# Fitting a minibinder to a bacterial STAS domain protein

The site on this bacterial STAS domain-containing protein mixes hydrophobic side chains with charged residues and polar loops. A binder must cover the oily surface without leaving polar groups cut off from both water and a partner.

Target sequence: MNTPSARLLVLAGEKFSCIKIVGRANFVSSLDFKTLVNELRRRGQDYLVLDLSECALMDSTFLGVLAGLGLKNSAAQKDPCDGGIELLNPNTRISELLENLGVLHLFKVTEGPLKPPPGAESLTPAPLNHSKEEVTRACLEAHRALMDINPANVSKFKDVAQFLAENLKSRKPGE

Starting binder, a helical design of 66 residues: SLRRRLEEIVREAAREEGIPPEEVEDLLREIERLDEGMAILTFIFFVVIGANSPEYLRRIMRVVRQ

Folding the sequences together gives this model.
Amino acid sequence: MNTPSARLLVLAGEKFSCIKIVGRANFVSSLDFKTLVNELRRRGQDYLVLDLSECALMDSTFLGVLAGLGLKNSAAQKDPCDGGIELLNPNTRISELLENLGVLHLFKVTEGPLKPPPGAESLTPAPLNHSKEEVTRACLEAHRALMDINPANVSKFKDVAQFLAENLKSRKPGE
Amino acid sequence: SLRRRLEEIVREAAREEGIPPEEVEDLLREIERLDEGMAILTFIFFVVIGANSPEYLRRIMRVVRQ
């Protein structure tokens, strides 16, 4: 067993979708998560409930992917909450991380039992094999998103972003 | 070895932040079979969020860049 990443359990409904995140959400699960959310949005699912009741931890890449997705939903004033992301039952550590990063305001935070979406269909996310270049690029974009959304994060992530950018350049053969 | 040095930094950061040693040992066990590059990313992302201090990140970066 060599899977350091959280499990994603999906209920896709007609009015909204629910994703339950089980375990430690890290940079590996963040690529699968981003792909899943983009697919749900392509299917017209504009409102998302993330069930965090069994999510113990998020790393900086997962937080950056989540923040980037949250920013897209808050960009337009015309549809205030219909296309939002709801965080259901985050533990205190996750809430504090999002607050300290200045991105908690992008989400609706709720507590209580999960109310399953009407007409929900269980989805099994396709297993994805990500190249090291794809992983590095996704990690870089996630940290840049945290810095772009909140400039106070620049000092926190600048060195990480530089390392990732340098790593990405050394992996590109043929110039 | 590089991985051992990084594990020491992660353990120290976790102790300072009050993260239970069992959680750190579980993490280290889960990433044992990852290649070096992916393990390094795991350590970096754990420390940058967990420690709330750029000191541990700088220590990791110094070790990695040797």

All structures and effects on binding here are computed predictions, not measurements. Each round makes one or more replacements in the current lead, the best binder so far, and is judged against it.

## Helices 2 to 4 and the flanking charges

Round 1. Is the R65F variant predicted to bind more tightly than the starting design?

Result: No, predicted binding is far weaker. R65, on binder helix 4, forms a salt bridge with target E166. Phenylalanine cannot pair with that charge, which may be why the variant has no reliable placement on the target.

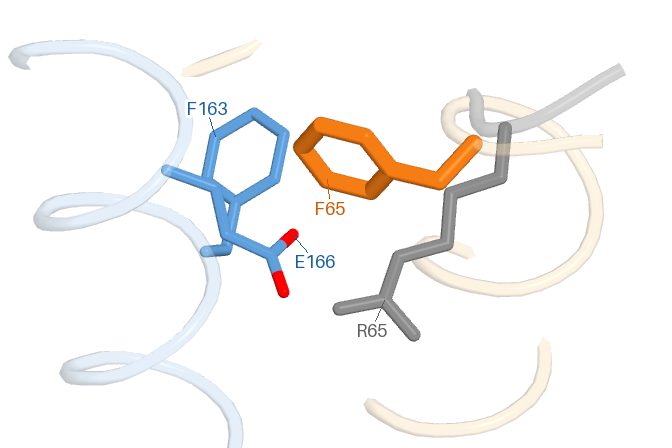
R65F overlaid on the earlier pose near target F163 and E166, with the old side chain gray, the new one orange and target residues blue. Only one of the repeated predictions is pictured each time, with dashes for its possible hydrogen bonds; only those that persist from model to model count as bonds in the text.

Round 2. Is binding gained or reduced with D26E?

Result: Gained, by prediction, and this variant becomes the current lead. D26 on helix 2 only grazes target R24, whereas E26 lies against it and forms a salt bridge, probably thanks to its extra methylene. Elsewhere, the binder backbone gains hydrogen bonds to target S60 and K156.

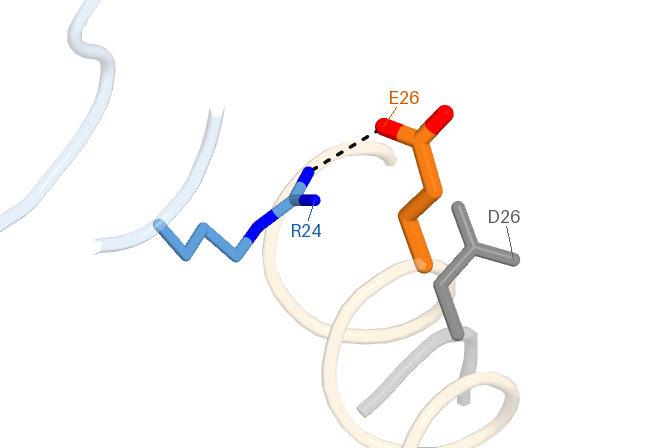
D26E beside target R24.

Round 3. Does I31L/I49F help or harm binding?

Result: It harms predicted binding severely. I31 on helix 2 has no lasting target contact, while I49 on helix 3 rests against target S60 and L97. The variant cannot be placed with confidence. The ring may crowd that spot, but a disturbance within the binder from I31L is also possible.

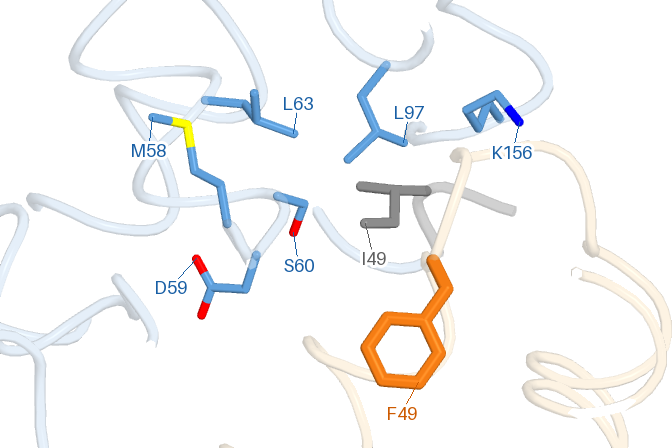
I49F overlaid on the earlier pose, near target S60, L63 and L97.

Round 4. What is L27T likely to do to binding?

Result: Diminish it greatly, the prediction says. L27 on helix 2 only brushes target R24, so its contacts do not explain why the variant lacks a dependable pose. Threonine, more polar and less suited to helices, may unsettle the binder's own fold.

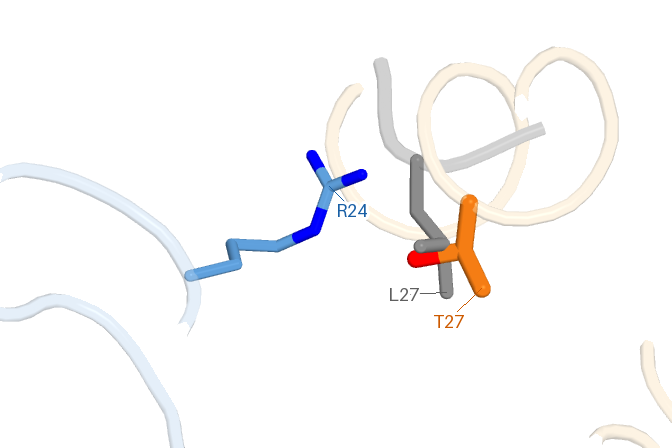
L27T beside target R24.

Round 5. Is I19A enhancing, neutral or detrimental for affinity?

Result: Strongly detrimental to computed affinity. I19, in a binder loop, leans on target R93, and with alanine no convincing complex emerges. The lost bulk may have supported that contact or the loop itself.

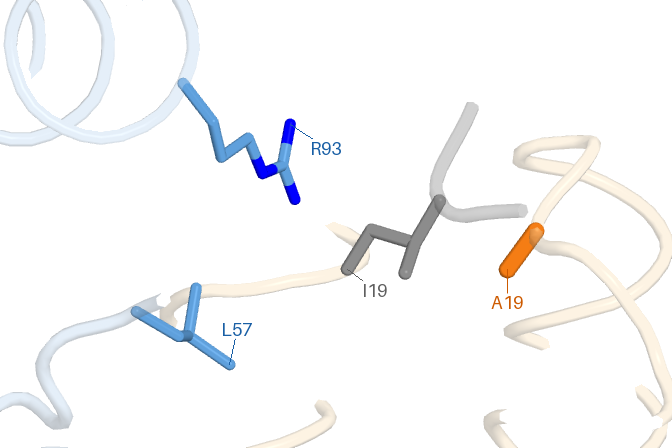
I19A with target L57 and R93.

## Helix 3, its preceding loop and the neighbouring helices

Round 6. What is the verdict on L34Y/M38Y?

Result: Very favourable. Predicted binding improves greatly, and both replacements join D26E in the current lead. In the loop, L34 touches target P4, whereas Y34 meets target N2 and V28 and hydrogen-bonds to N26 and the T3 backbone. On helix 3, Y38 keeps methionine's contact with target F27 and adds N2, V28, K132 and V135. Binder D35 also gains hydrogen bonds to target N2.

Tyrosine's broad ring and polar hydroxyl plausibly suit this mixed surface, though neither replacement can be credited alone.

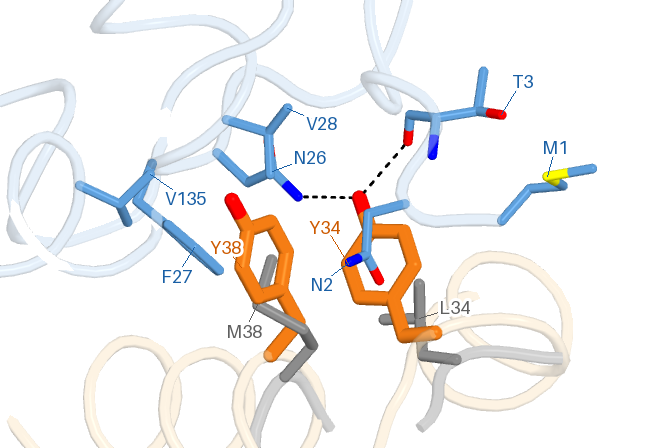
L34Y/M38Y among target N2, T3, N26, F27, V28 and V135.

Round 7. Does the L41I variant bind more tightly than the current lead?

Result: No, modelled binding is much weaker. L41 on helix 3 sits against target F27, and the variant's placement is uncertain. Isoleucine is the same size but branches nearer the backbone, so shape seems to matter here.

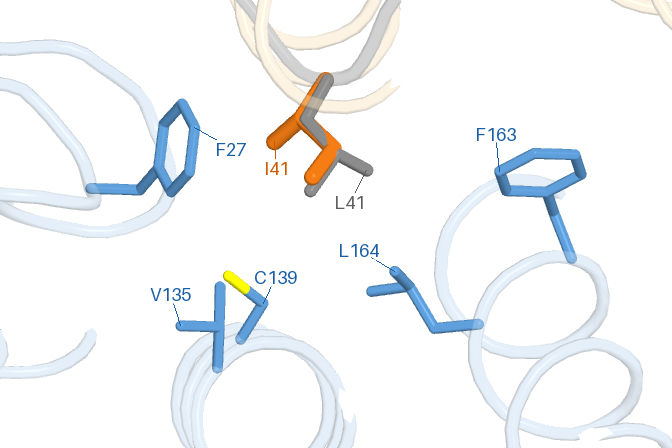
L41I overlaid on the earlier pose, near target F27, V135 and L164.

Round 8. With the tyrosines in place, is binding gained or reduced by L27T?

Result: Sharply reduced, as computed. L27 now rests against target R24, while T27 hardly reaches it. The binder shifts, and despite new contacts elsewhere, its E30 loses a salt bridge to target R24 and its Y34 a hydrogen bond to target T3. Leucine may help hold helix 2 in position.

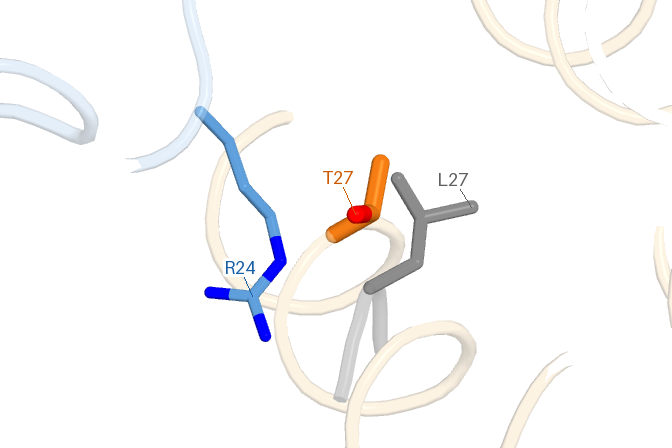
L27T in the tyrosine-bearing binder, beside target R24.

Round 9. Does R29E/G50I/R58Q help or harm?

Result: It helps predicted binding, and all three replacements are carried forward. Position 29 on helix 2 has no steady target contact before or after. I50 on helix 3 and Q58 on helix 4 newly brush target R93 and D159, respectively. Binder F45 and V48 gain backbone hydrogen bonds with target S60 and K156. Replacing flexible glycine may steady helix 3, but the individual contributions are unknown.

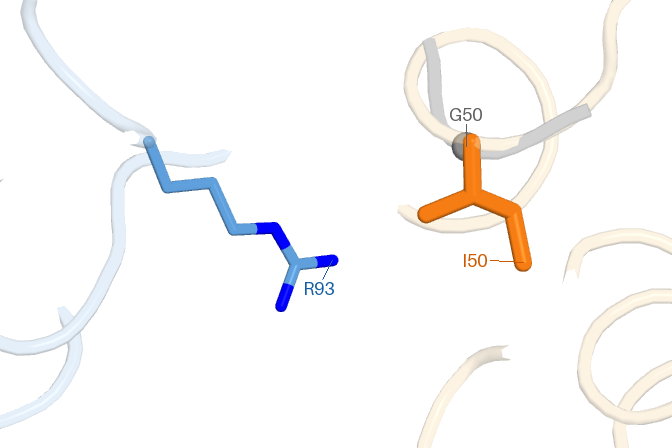
G50I beside target R93.

Round 10. What is L27T/G37E/L41I likely to do?

Result: It is expected to diminish binding greatly. On helix 3, E37 makes salt bridges to target K132 and R171 where glycine has no steady contact. T27 still grazes target R24 and I41 still meets target F27, but binder F45 loses its backbone bond to target S60. L27T and L41I are each damaging alone, so they probably outweigh anything E37 offers.

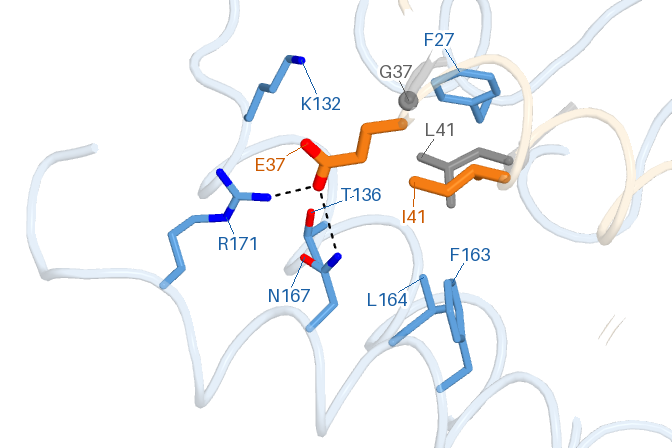
G37E and L41I with target F27, K132 and R171.

## The binding face of helix 3

Round 11. Is I49V/I50D enhancing, neutral or detrimental?

Result: Highly detrimental to predicted affinity. I49 nestles among target S60, L63, L97 and F157, and I50 skims target R93, but the variant has no trustworthy pose. Valine shortens one side chain, while aspartate brings charge and poor helix propensity next door. Either could be responsible.

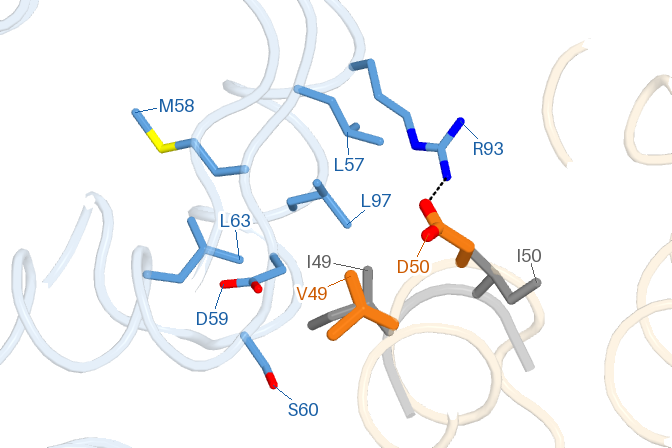
I49V/I50D near target S60, L63, R93 and L97.

Round 12. What is the verdict on F45Q?

Result: Unfavourable, with far weaker modelled binding. F45 fills a pocket lined by target F27, D59, T61, C139, H143, V160 and L164. Q45 touches target D59 and S60 and hydrogen-bonds to T61, which apparently cannot repay the loss of a buried ring.

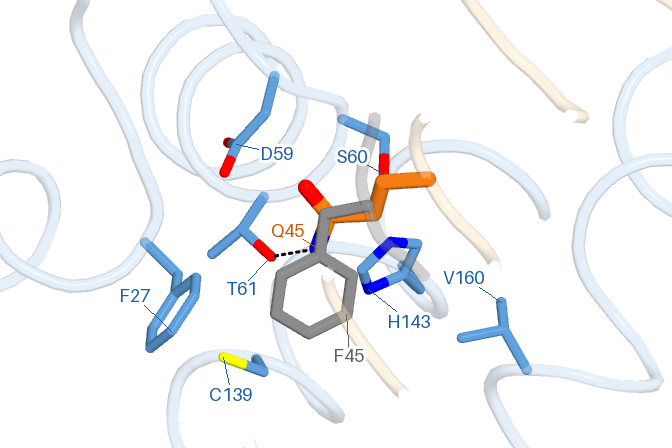
F45Q among target F27, D59, T61, C139 and H143.

Round 13. Does F45Q/I49M bind more tightly than the current lead?

Result: No, predicted binding is weaker. Q45 hydrogen-bonds to target S60 and T61 and touches H143, but loses most of the ring's contacts. M49 keeps target S60 and F157 while giving up L63 and L97. The setback is milder than with F45Q alone, so flexible methionine may help glutamine settle.

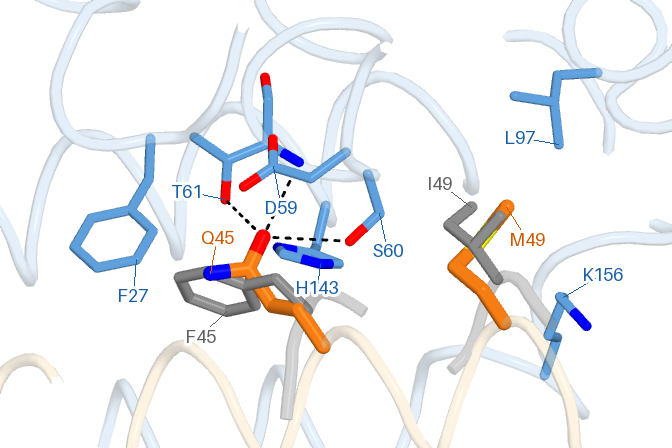
F45Q/I49M with target S60, T61, L97 and H143.

## The polar rim and adjoining hydrophobic contacts

Round 14. Is binding gained or reduced with E23K/E30D/M61L?

Result: Much reduced, by prediction. On helix 2, K23 forfeits the salt bridge from E23 to target R93, while D30 keeps the bridge to target R24 without glutamate's packing. On helix 4, L61 retains target F163 but loses methionine's contacts with D159 and V160. These costs cannot be separated.

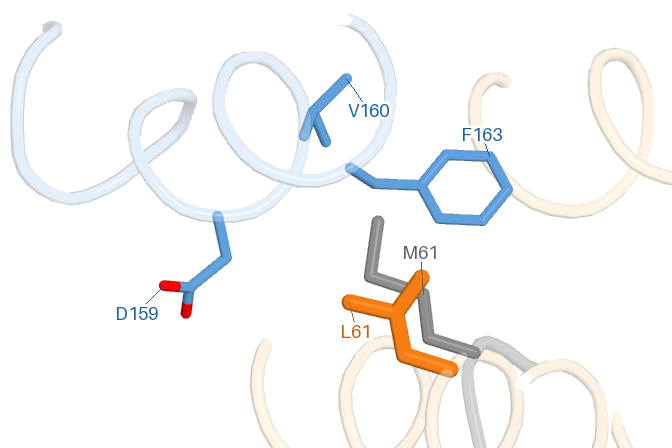
M61L beside target D159, V160 and F163.

Round 15. Does E23D/I44P/I50V help or harm?

Result: It harms computed binding badly. In the current lead, E23 pairs with target R93, I50 grazes that arginine, and I44 covers target V160 and F163. The variant cannot be positioned reliably. Proline within helix 3 is the likeliest cause because it interrupts backbone hydrogen bonding, though it is not tested alone.

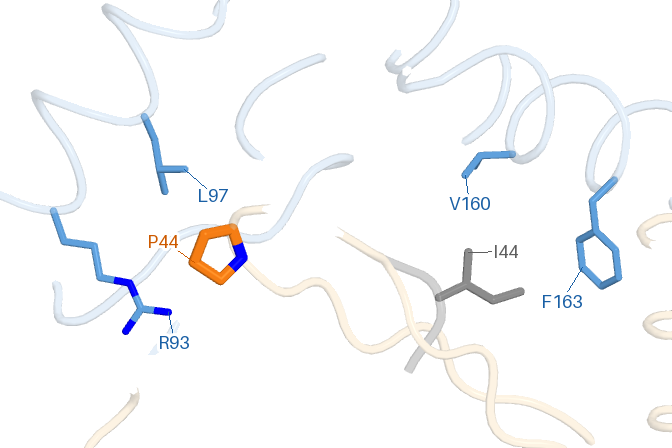
I44P overlaid on the earlier pose, near target V160 and F163.

Round 16. What is I19Q/D35L/Y38V likely to do?

Result: Diminish predicted binding greatly. Binder I19 only skims target R93, but D35 hydrogen-bonds to target N2 and pairs with K132, and Y38 spans the patch around target F27. No credible complex is found for the variant. Leucine cannot supply aspartate's polar bonds and valine lacks tyrosine's reach, so several losses may combine.

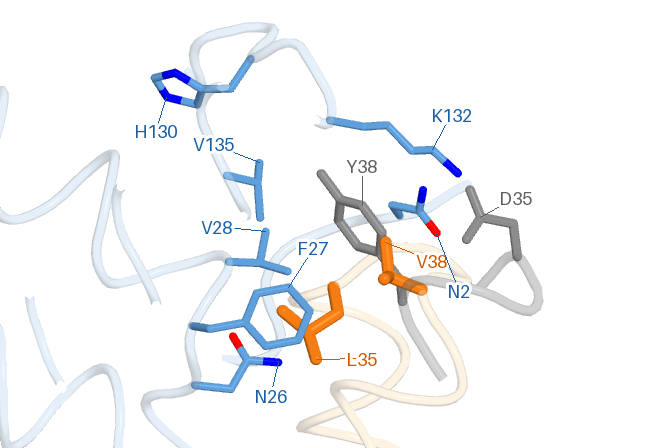
D35L and Y38V overlaid on the earlier pose, near target N2, F27 and K132.

Round 17. Now that the current lead includes R29E/G50I/R58Q, is L41I enhancing, neutral or detrimental?

Result: Again strongly detrimental to modelled affinity. L41 lies against target F27, while the I41 variant has no secure placement. The repeat supports a preference for leucine's shape.

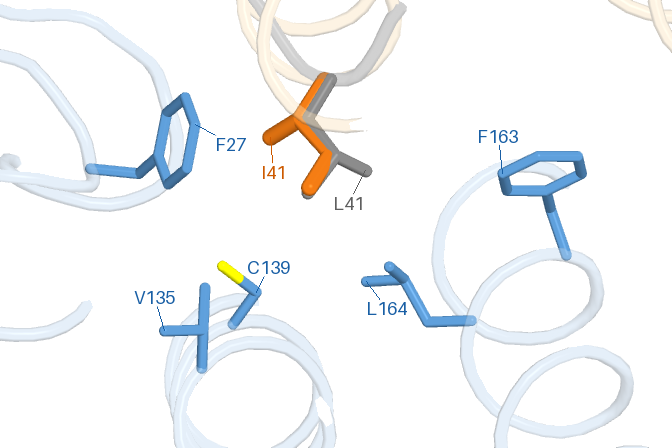
L41I overlaid on the earlier pose, with target F27, C139 and F163.

Round 18. What is the verdict on E23K/R33E/I49T?

Result: Neutral. Predicted binding is essentially unchanged, and the current lead stays. K23 loses the salt bridge to target R93, and loop position 33 still only brushes target M1 and N2. T49 keeps target L97, gives up L63 and F157, touches D59 and hydrogen-bonds to the S60 backbone. That bond may offset the lost packing, and the E23 bridge appears dispensable in this combination.

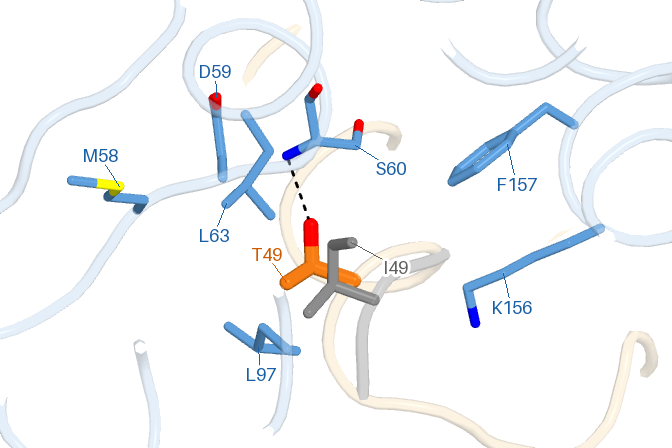
I49T among target D59, S60, L63, L97 and F157.

## The interface as a whole

The best design comes from round 9. It carries D26E/R29E/L34Y/M38Y/G50I/R58Q, has a confidently modelled interface and is predicted to bind far better than the start.

Final sequence: SLRRRLEEIVREAAREEGIPPEEVEELLEEIERYDEGYAILTFIFFVVIIANSPEYLQRIMRVVRQ

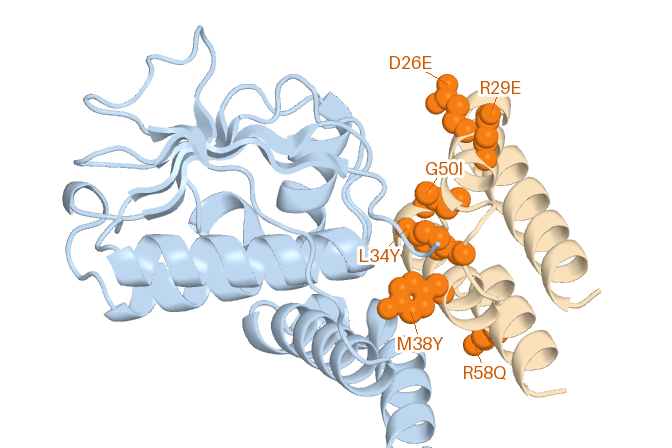
The final complex, with the target pale blue, the binder pale orange and side chains that differ from the start as orange spheres.

The predictions favour a hydrophobic face on binder helix 3: an aromatic F45 in the pocket by target F27 and H143, leucine at 41 against target F27, and I44 over target V160 and F163, joined there by M61 from helix 4. Binder position 49 suits isoleucine, although a hydrogen-bonding threonine is tolerated in one combination.

Around this core, they favour tyrosines at binder positions 34 and 38, with D35 between them, to engage the target's N-terminus and the surface around its V28 and K132. Glutamates at 26 and 30 reach target R24, and arginine at 65 pairs with target E166.

They disfavour glutamine at 45, isoleucine at 41, phenylalanine at 65 and probably proline within helix 3. They also favour keeping the bulky binder residues I19 and L27, where alanine and threonine, respectively, are costly even though these positions touch little of the target.